# Shaping a minibinder against the TNT 1-94 Pol polyprotein

The target is the retrovirus-related Pol polyprotein from transposon TNT 1-94, from rosids.

Target sequence, possibly a single domain: MKKKYQGTTRAKRQQLQLLRSEFETLRMKSGELVTDYFSQTMAIVNKMRIHDNKTEDVTIVEKILRSMTPKFNFVVCSIGKSNDIDELSIDELQSSLLIHEHKINKQGK

Starting binder sequence: DSDEDRKQLKVAQEILKRYSRRLSGDEKELIKKAFEKFKKAVKSGDENVNELLIDFVIALYRALRAARRRRQ

Predicted complex (target, then binder):
Amino acid sequence: MKKKYQGTTRAKRQQLQLLRSEFETLRMKSGELVTDYFSQTMAIVNKMRIHDNKTEDVTIVEKILRSMTPKFNFVVCSIGKSNDIDELSIDELQSSLLIHEHKINKQGK
Amino acid sequence: DSDEDRKQLKVAQEILKRYSRRLSGDEKELIKKAFEKFKKAVKSGDENVNELLIDFVIALYRALRAARRRRQ
């Protein structure tokens, strides 16, 4: 039944490839707010999950860790001091980055 | 920044010590190599120090996730 829509299936595969490329390329920009970076990242992830419900949270956590600007590297190390690094969630990562962003912004410019 | 890097090195050492008991022999060796690269970068003032820190943390995160699955 579904073979007659193979052209549509090919278009969906192409769309998924574009989303994966966008995900791989997206990095936090200098001066970008943590909230804005996470919103962009999760928007791409949600779109990929519509096409392919296989993107694991661990993959997303690793991408976020590699995408942070260098001023957040201390937060990554500090998360490891908790006994929960093996249970680190996207929400916990965002919360930790927001707290550190606030501390950095408190120093002013 | 070398002072901040040295503080990060101390925390990374504590993390490695705390979690090493959960890791397989192969995982321990891989993570120790990543840690040693970071440590050398801190001591030499290498411009790659931040990238090497993230490499260490991600390697540890992956290994601890695998170890957590084994505990069940």

All structures and outcomes here are computed, so statements about binding describe predicted interfaces that no experiment has tested.

## The ends of helix 3 and a site on helix 2

What does R71K do at the far end of the binder's helix 3?

The design ranks about level with the start, which remains the working design. Binder Arg71 forms a salt bridge with target Asp86, whereas lysine keeps the positive charge but finds no lasting partner. This terminal salt bridge seems to contribute little.

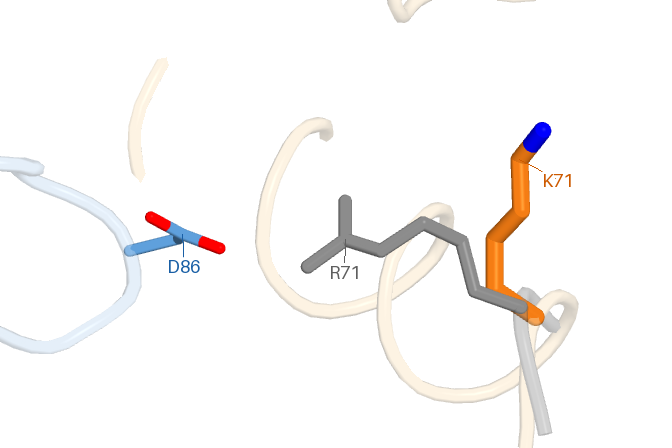
R71K beside target Asp86, with the old side chain in gray, the new one in orange and the target in blue. Each close-up shows one of several predicted models, with close polar atoms joined by dashes; some don't hold up in repeat predictions, and the text doesn't count them.

How does N50H, early in helix 3, affect the binder?

It gives a better predicted binder and becomes the working design. Asn50 rests against target Asn73 and hydrogen-bonds to it. Histidine does the same, while also bonding to the backbone of target Met68 and lying against Pro70. Its polar ring probably helps by combining hydrogen bonding with a fit against this target loop.

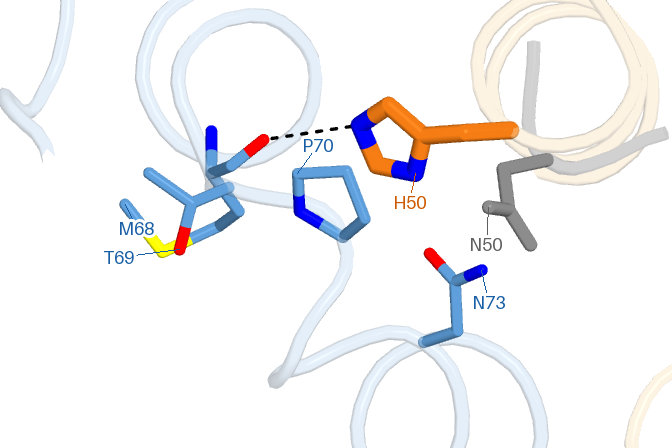
N50H with target Met68, Thr69, Pro70 and Asn73.

What follows from A34K in helix 2?

The ranking hardly moves, and Ala34 stays. Neither alanine nor the longer, charged lysine makes sustained contact with the target, as expected of a position away from the interface.

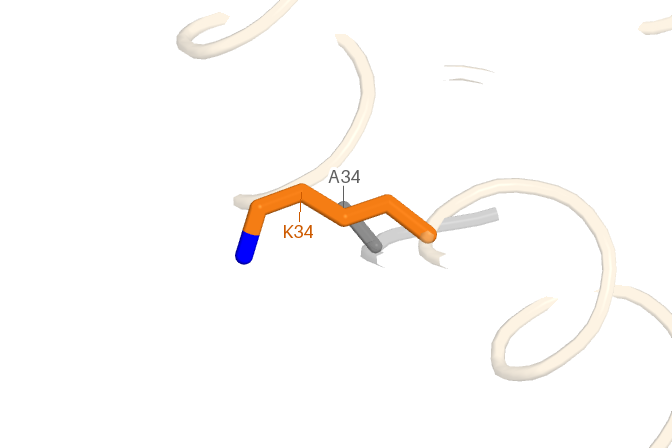
A34K, with no target residue near enough to be drawn.

## The central faces of helices 1 and 3

Where does I58F, in the middle of helix 3, leave the design?

It ranks far lower than the working design, so Ile58 stays. Isoleucine fits against target Glu62, Leu65 and Arg66. Phenylalanine still meets Glu62 and Leu65 but leaves Arg66 for Val58 and Val61. Although new contacts appear elsewhere, binder Tyr61 loses target Val61 and binder His50 loses target Pro70. The larger ring may intrude on Tyr61's space and unsettle the helix.

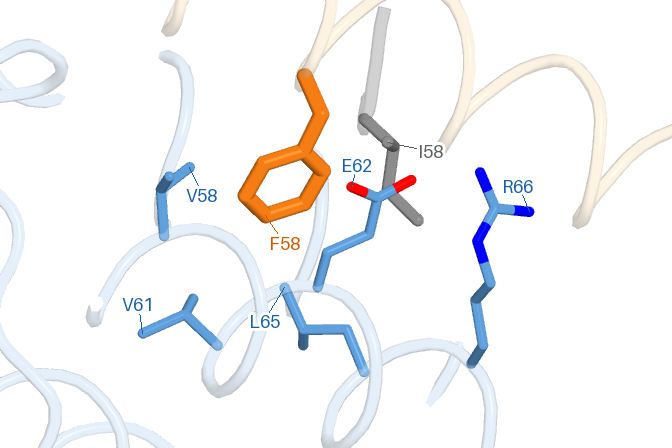
I58F among target Val58, Val61, Glu62, Leu65 and Arg66.

What is the effect of Q8L in helix 1?

The design ranks far higher, and the change is carried forward. Binder Gln8 lies against target Asn73 and Cys77, and leucine adds Phe74 to these. Binder Glu4 also reaches Phe74 and binder Leu60 meets target Gly80, while binder Tyr19 and Leu64 give up some contacts. A nonpolar side chain plausibly suits the Phe74 and Cys77 patch because it covers the surface without burying a polar amide.

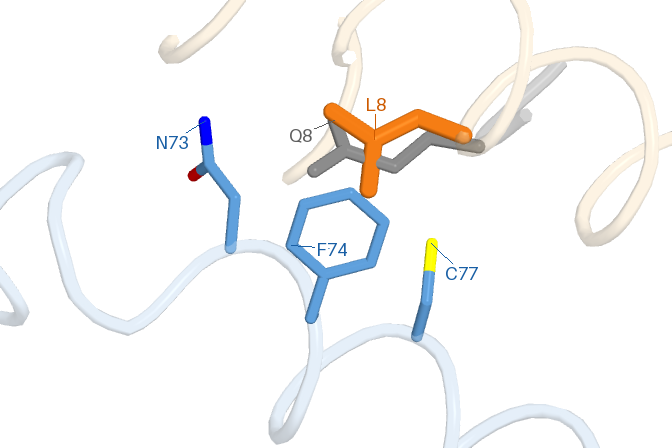
Q8L with target Asn73, Phe74 and Cys77.

How does the design fare with Y61F in helix 3?

It is a poorer predicted binder, and Tyr61 is retained. Tyrosine spans target Val58, Val61, Glu62 and Ile85, of which phenylalanine holds only Ile85. Contacts also rearrange along helix 1, where binder Leu8 loses target Cys77. The missing hydroxyl may help position the ring, although no specific hydrogen bond accounts for this.

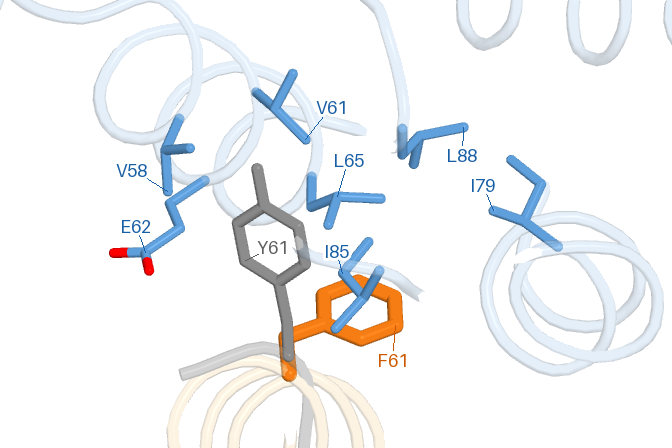
Y61F amid target residues including Val58, Val61, Glu62 and Ile85.

## Polar positions around the rim

What happens with E14Q in helix 1?

Predicted binding is essentially unchanged, so the working design keeps Glu14. Its salt bridge to target Lys81 becomes a hydrogen bond from the neutral glutamine. A negative charge appears unnecessary for engaging this lysine.

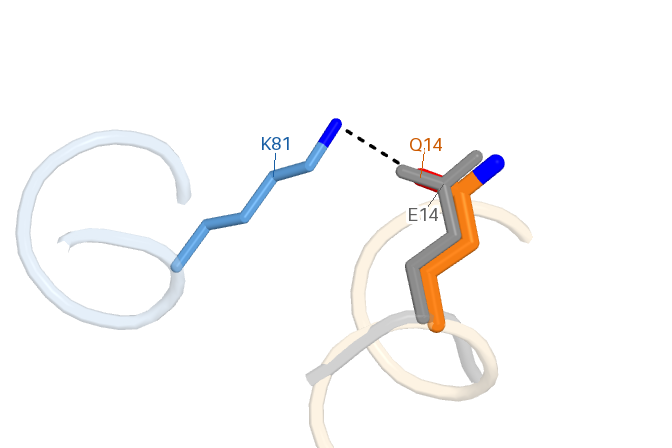
E14Q next to target Lys81.

What comes of E51F, near the start of helix 3?

This design ranks about the same and is set aside. Binder Glu51 forms a salt bridge with target Arg27, while phenylalanine settles on nothing in the target. The charge pair seems dispensable, and the ring finds no nonpolar surface to cover.

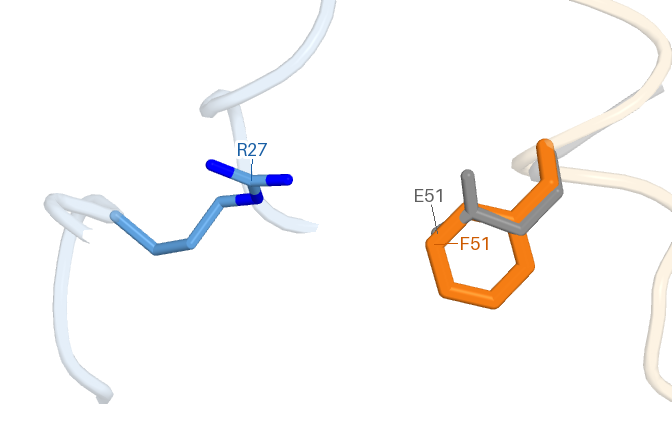
E51F next to target Arg27.

How does R18G in helix 1 compare with the working design?

The two rank alike, and Arg18 stays. Arginine hydrogen-bonds to target Asn83 and the backbone of Lys81. Glycine loses these bonds, while binder Arg71 regains its salt bridge to target Asp86. Glycine also tends to destabilize helices, yet no net cost shows here.

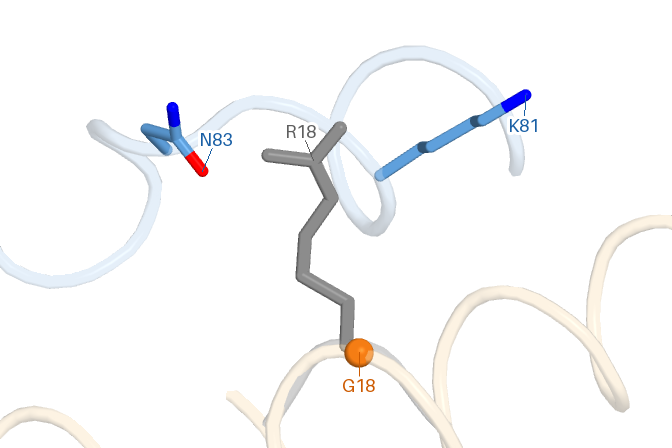
R18G with target Lys81 and Asn83.

What does H50S do in helix 3?

It leaves the ranking about where it was, and His50 is kept. Serine gives up histidine's bond to the target Met68 backbone and its packing against Thr69 and Asn73, and binder Ile54 loses target Val76. However, serine still touches Pro70 and hydrogen-bonds to Asn73. That pairing, which the original asparagine lacks, may matter more than the ring or the Met68 bond.

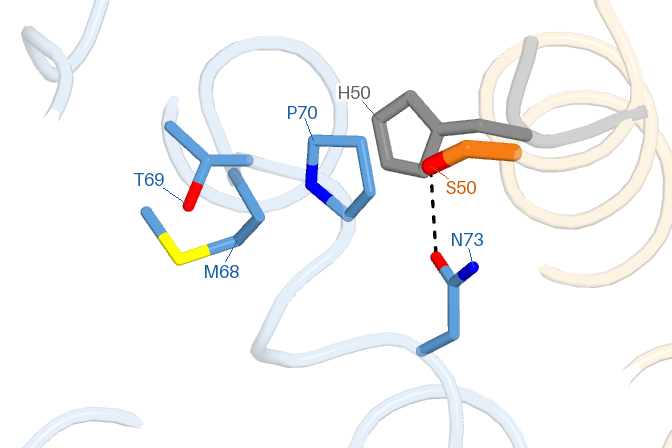
H50S with target Met68, Thr69, Pro70 and Asn73.

Where does R18A place the design?

It ranks on a par with the working design and is not adopted. Alanine favors helices but cannot replace arginine's hydrogen bonds to target Lys81 and Asn83. Since glycine and alanine are both tolerated, those bonds probably add little.

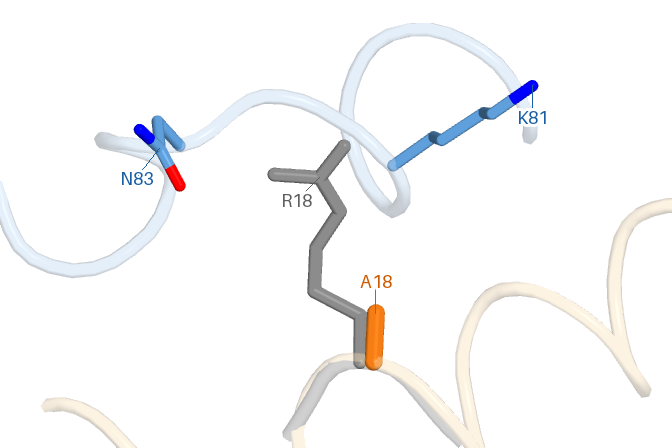
R18A with target Lys81 and Asn83.

How does the binder respond to E4N at the start of helix 1?

Its predicted binding holds steady, and Glu4 remains. Glutamate and asparagine both lean on target Phe74, suggesting that this contact needs neither the charge nor the extra length.

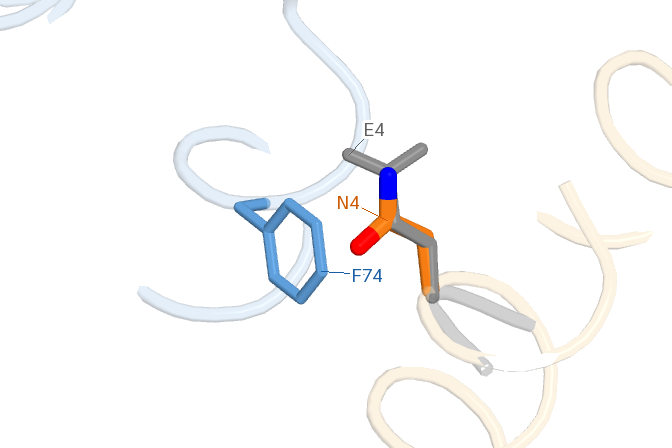
E4N beside target Phe74.

What results from E51D in helix 3?

There is no appreciable shift in rank, so Glu51 stays. The shorter aspartate loses the salt bridge to target Arg27 and only grazes that residue and Arg66. Binder Arg18 also loses its bond to the target Lys81 backbone. As with E51F, the link to Arg27 looks optional.

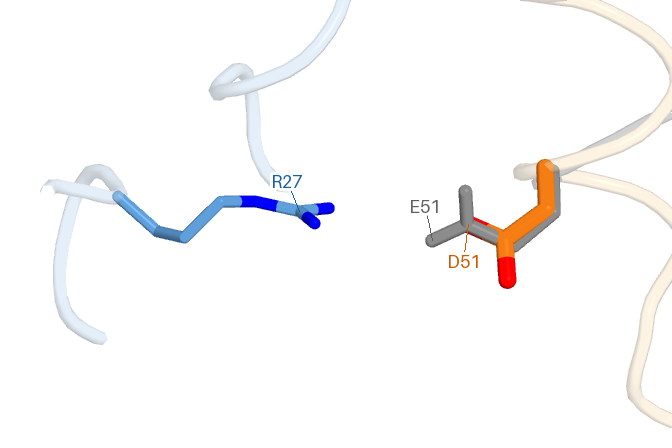
E51D beside target Arg27.

How does H50Y in helix 3 turn out?

It makes a far poorer predicted binder, and the working design keeps His50. Tyrosine still lies against target Thr69, Pro70 and Asn73 but loses the hydrogen bonds to Met68 and Asn73. Binder Ile54 parts from target Leu65, and the bonds from binder Arg18 and Tyr19 rearrange. Asparagine, histidine and serine all bond to Asn73, so tyrosine may be too long to place its polar group usefully, and bulky enough to shift the binder.

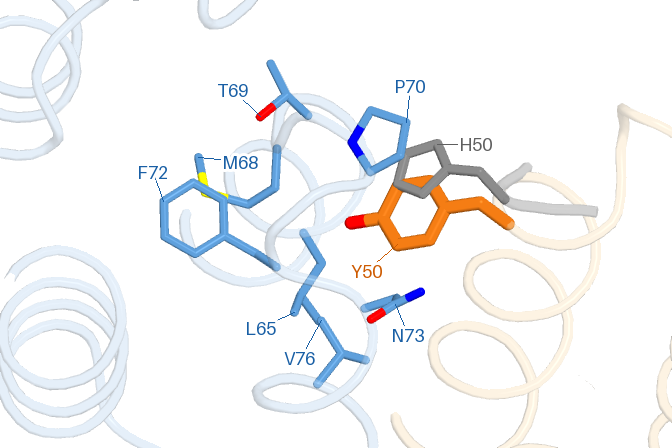
H50Y amid target residues including Leu65, Met68, Thr69, Pro70 and Asn73.

## Around the target loop from Ser82 to Leu88

What is the outcome of R68K, late in helix 3?

The design ranks much as before, and Arg68 is retained. Arginine forms salt bridges with target Asp86 and Glu87. Lysine lies against both, as arginine does, but bridges only to Glu87. Either positive side chain seems adequate for this acidic stretch.

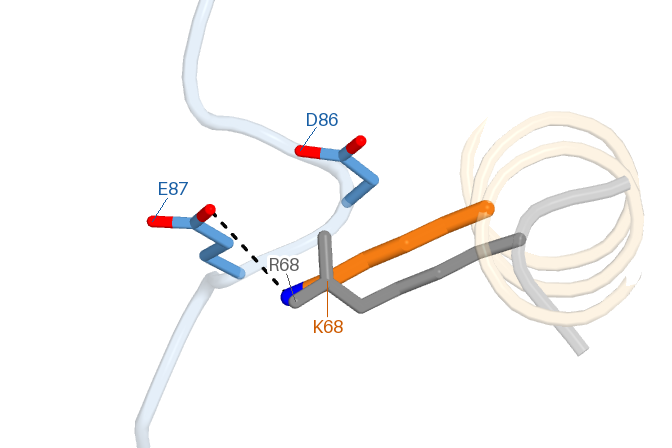
R68K with target Asp86 and Glu87.

What does L64M do, one turn earlier in the same helix?

The design ranks higher and takes over as the working design. Binder Leu64 only brushes target Ile85 and Asp86, whereas methionine settles against both, and binder Leu60 also reaches Ile85. The longer, flexible side chain probably fills a gap that branched leucine leaves open.

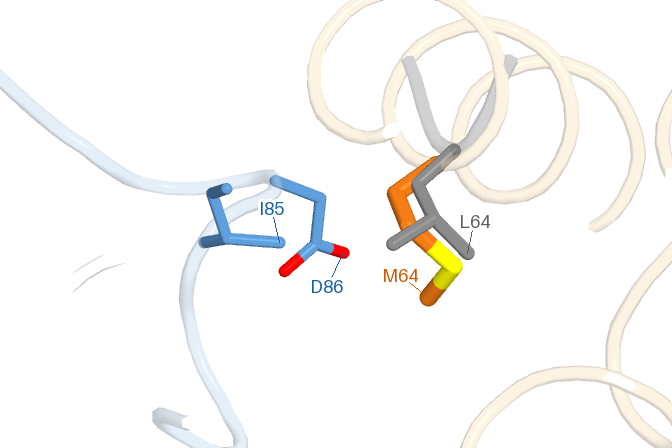
L64M with target Ile85 and Asp86.

What happens when E4D, Q13R and Y19K are made together in helix 1?

The result is a better predicted binder, and all three changes are carried forward. Binder Asp4 touches target Phe74 as glutamate did, and position 13 has no lasting target contact before or after. Binder Tyr19 hydrogen-bonds to the backbone of target Ser82, while Lys19 bonds to the backbones of both Lys81 and Ser82 and rests against Lys81.

Elsewhere, binder Tyr61 gains target Leu88, binder Leu60 loses target Ile85, and binder Arg18 and Arg65 lose bonds to the target backbone. Lysine's amino group may suit the carbonyls exposed where the target helix ends, but the gain cannot be assigned to any one change.

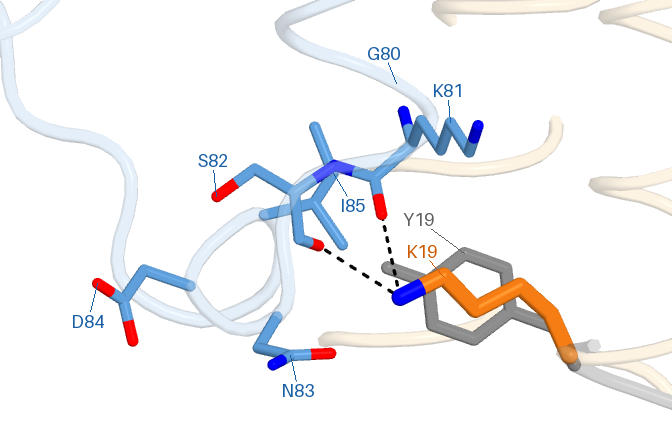
Y19K with target Gly80, Lys81, Ser82, Asn83, Asp84 and Ile85.

## Helix 3 against the target helices

How does V57I affect the design?

Its rank is practically the same, so Val57 stays. Both of these branched, nonpolar side chains sit against target Val76. The extra carbon is accommodated but reaches no new partner.

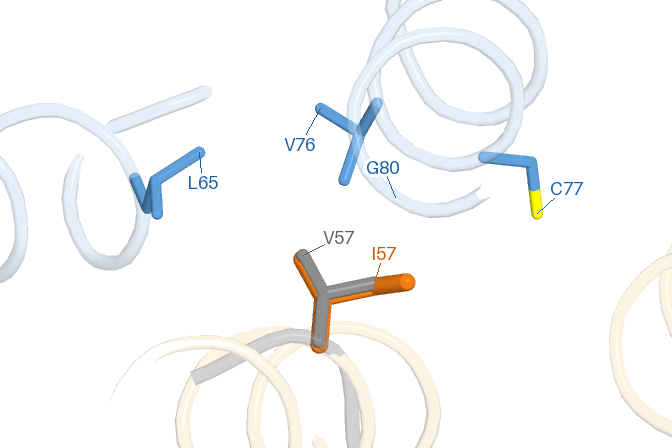
V57I among target Leu65, Val76, Cys77 and Gly80.

What follows from R62F?

Predicted binding is comparable, and the working design keeps Arg62. Arginine lies along target Glu62 and forms a salt bridge with it. Phenylalanine touches target Val58 and Glu62, while binder Tyr61 loses its contact with Glu62. The new packing may offset the losses, or the position may simply matter little.

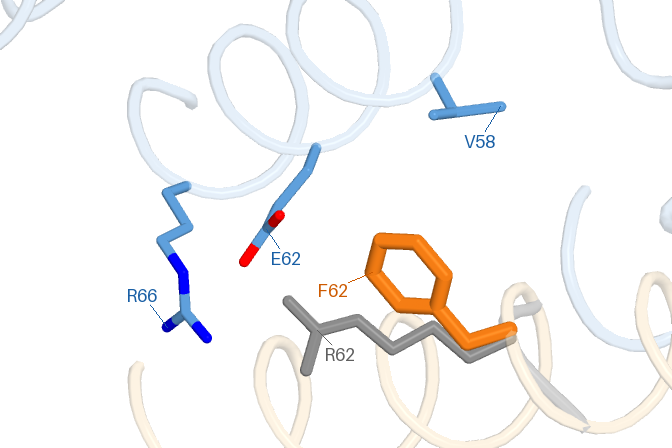
R62F with target Val58, Glu62 and Arg66.

## The whole interface

The best design overall carries E4D, Q8L, Q13R, Y19K, N50H and L64M. It ranks far higher than the start, and its interface is predicted with confidence.

Final binder sequence: DSDDDRKLLKVAREILKRKSRRLSGDEKELIKKAFEKFKKAVKSGDENVHELLIDFVIALYRAMRAARRRRQ

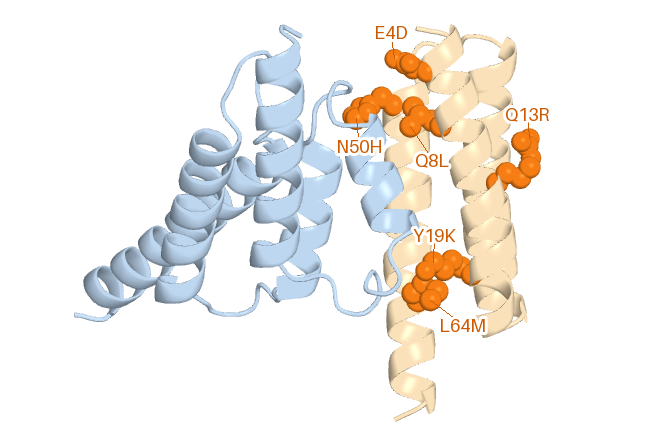
The final complex, with the target in pale blue, the binder in pale orange and the side chains that differ from the start as orange spheres.

The predictions favor a binder that lays well-fitted, largely nonpolar side chains from helices 1 and 3 across the target. Leucine at binder position 8, against target Phe74 and Cys77, gives the largest gain. Methionine is preferred over leucine at 64, where it reaches target Ile85 and Asp86. Binder Ile58 and Tyr61 cover the target helix around Glu62, and either valine or isoleucine at 57 suits target Val76.

At binder position 50, the predictions favor a compact polar residue, histidine or serine, that both touches target Pro70 and hydrogen-bonds to Asn73. Binder Lys19, facing the backbone of target Lys81 and Ser82, is supported only in combination with Asp4 and Arg13.

The changes to avoid, on these predictions, are phenylalanine at 58, tyrosine at 50 and, less severely, removal of the hydroxyl from Tyr61. Binder positions 4, 14, 18, 51, 62, 68 and 71 tolerate the single changes tried, so fit at the main contact sites appears to count for more than any one salt bridge at the rim.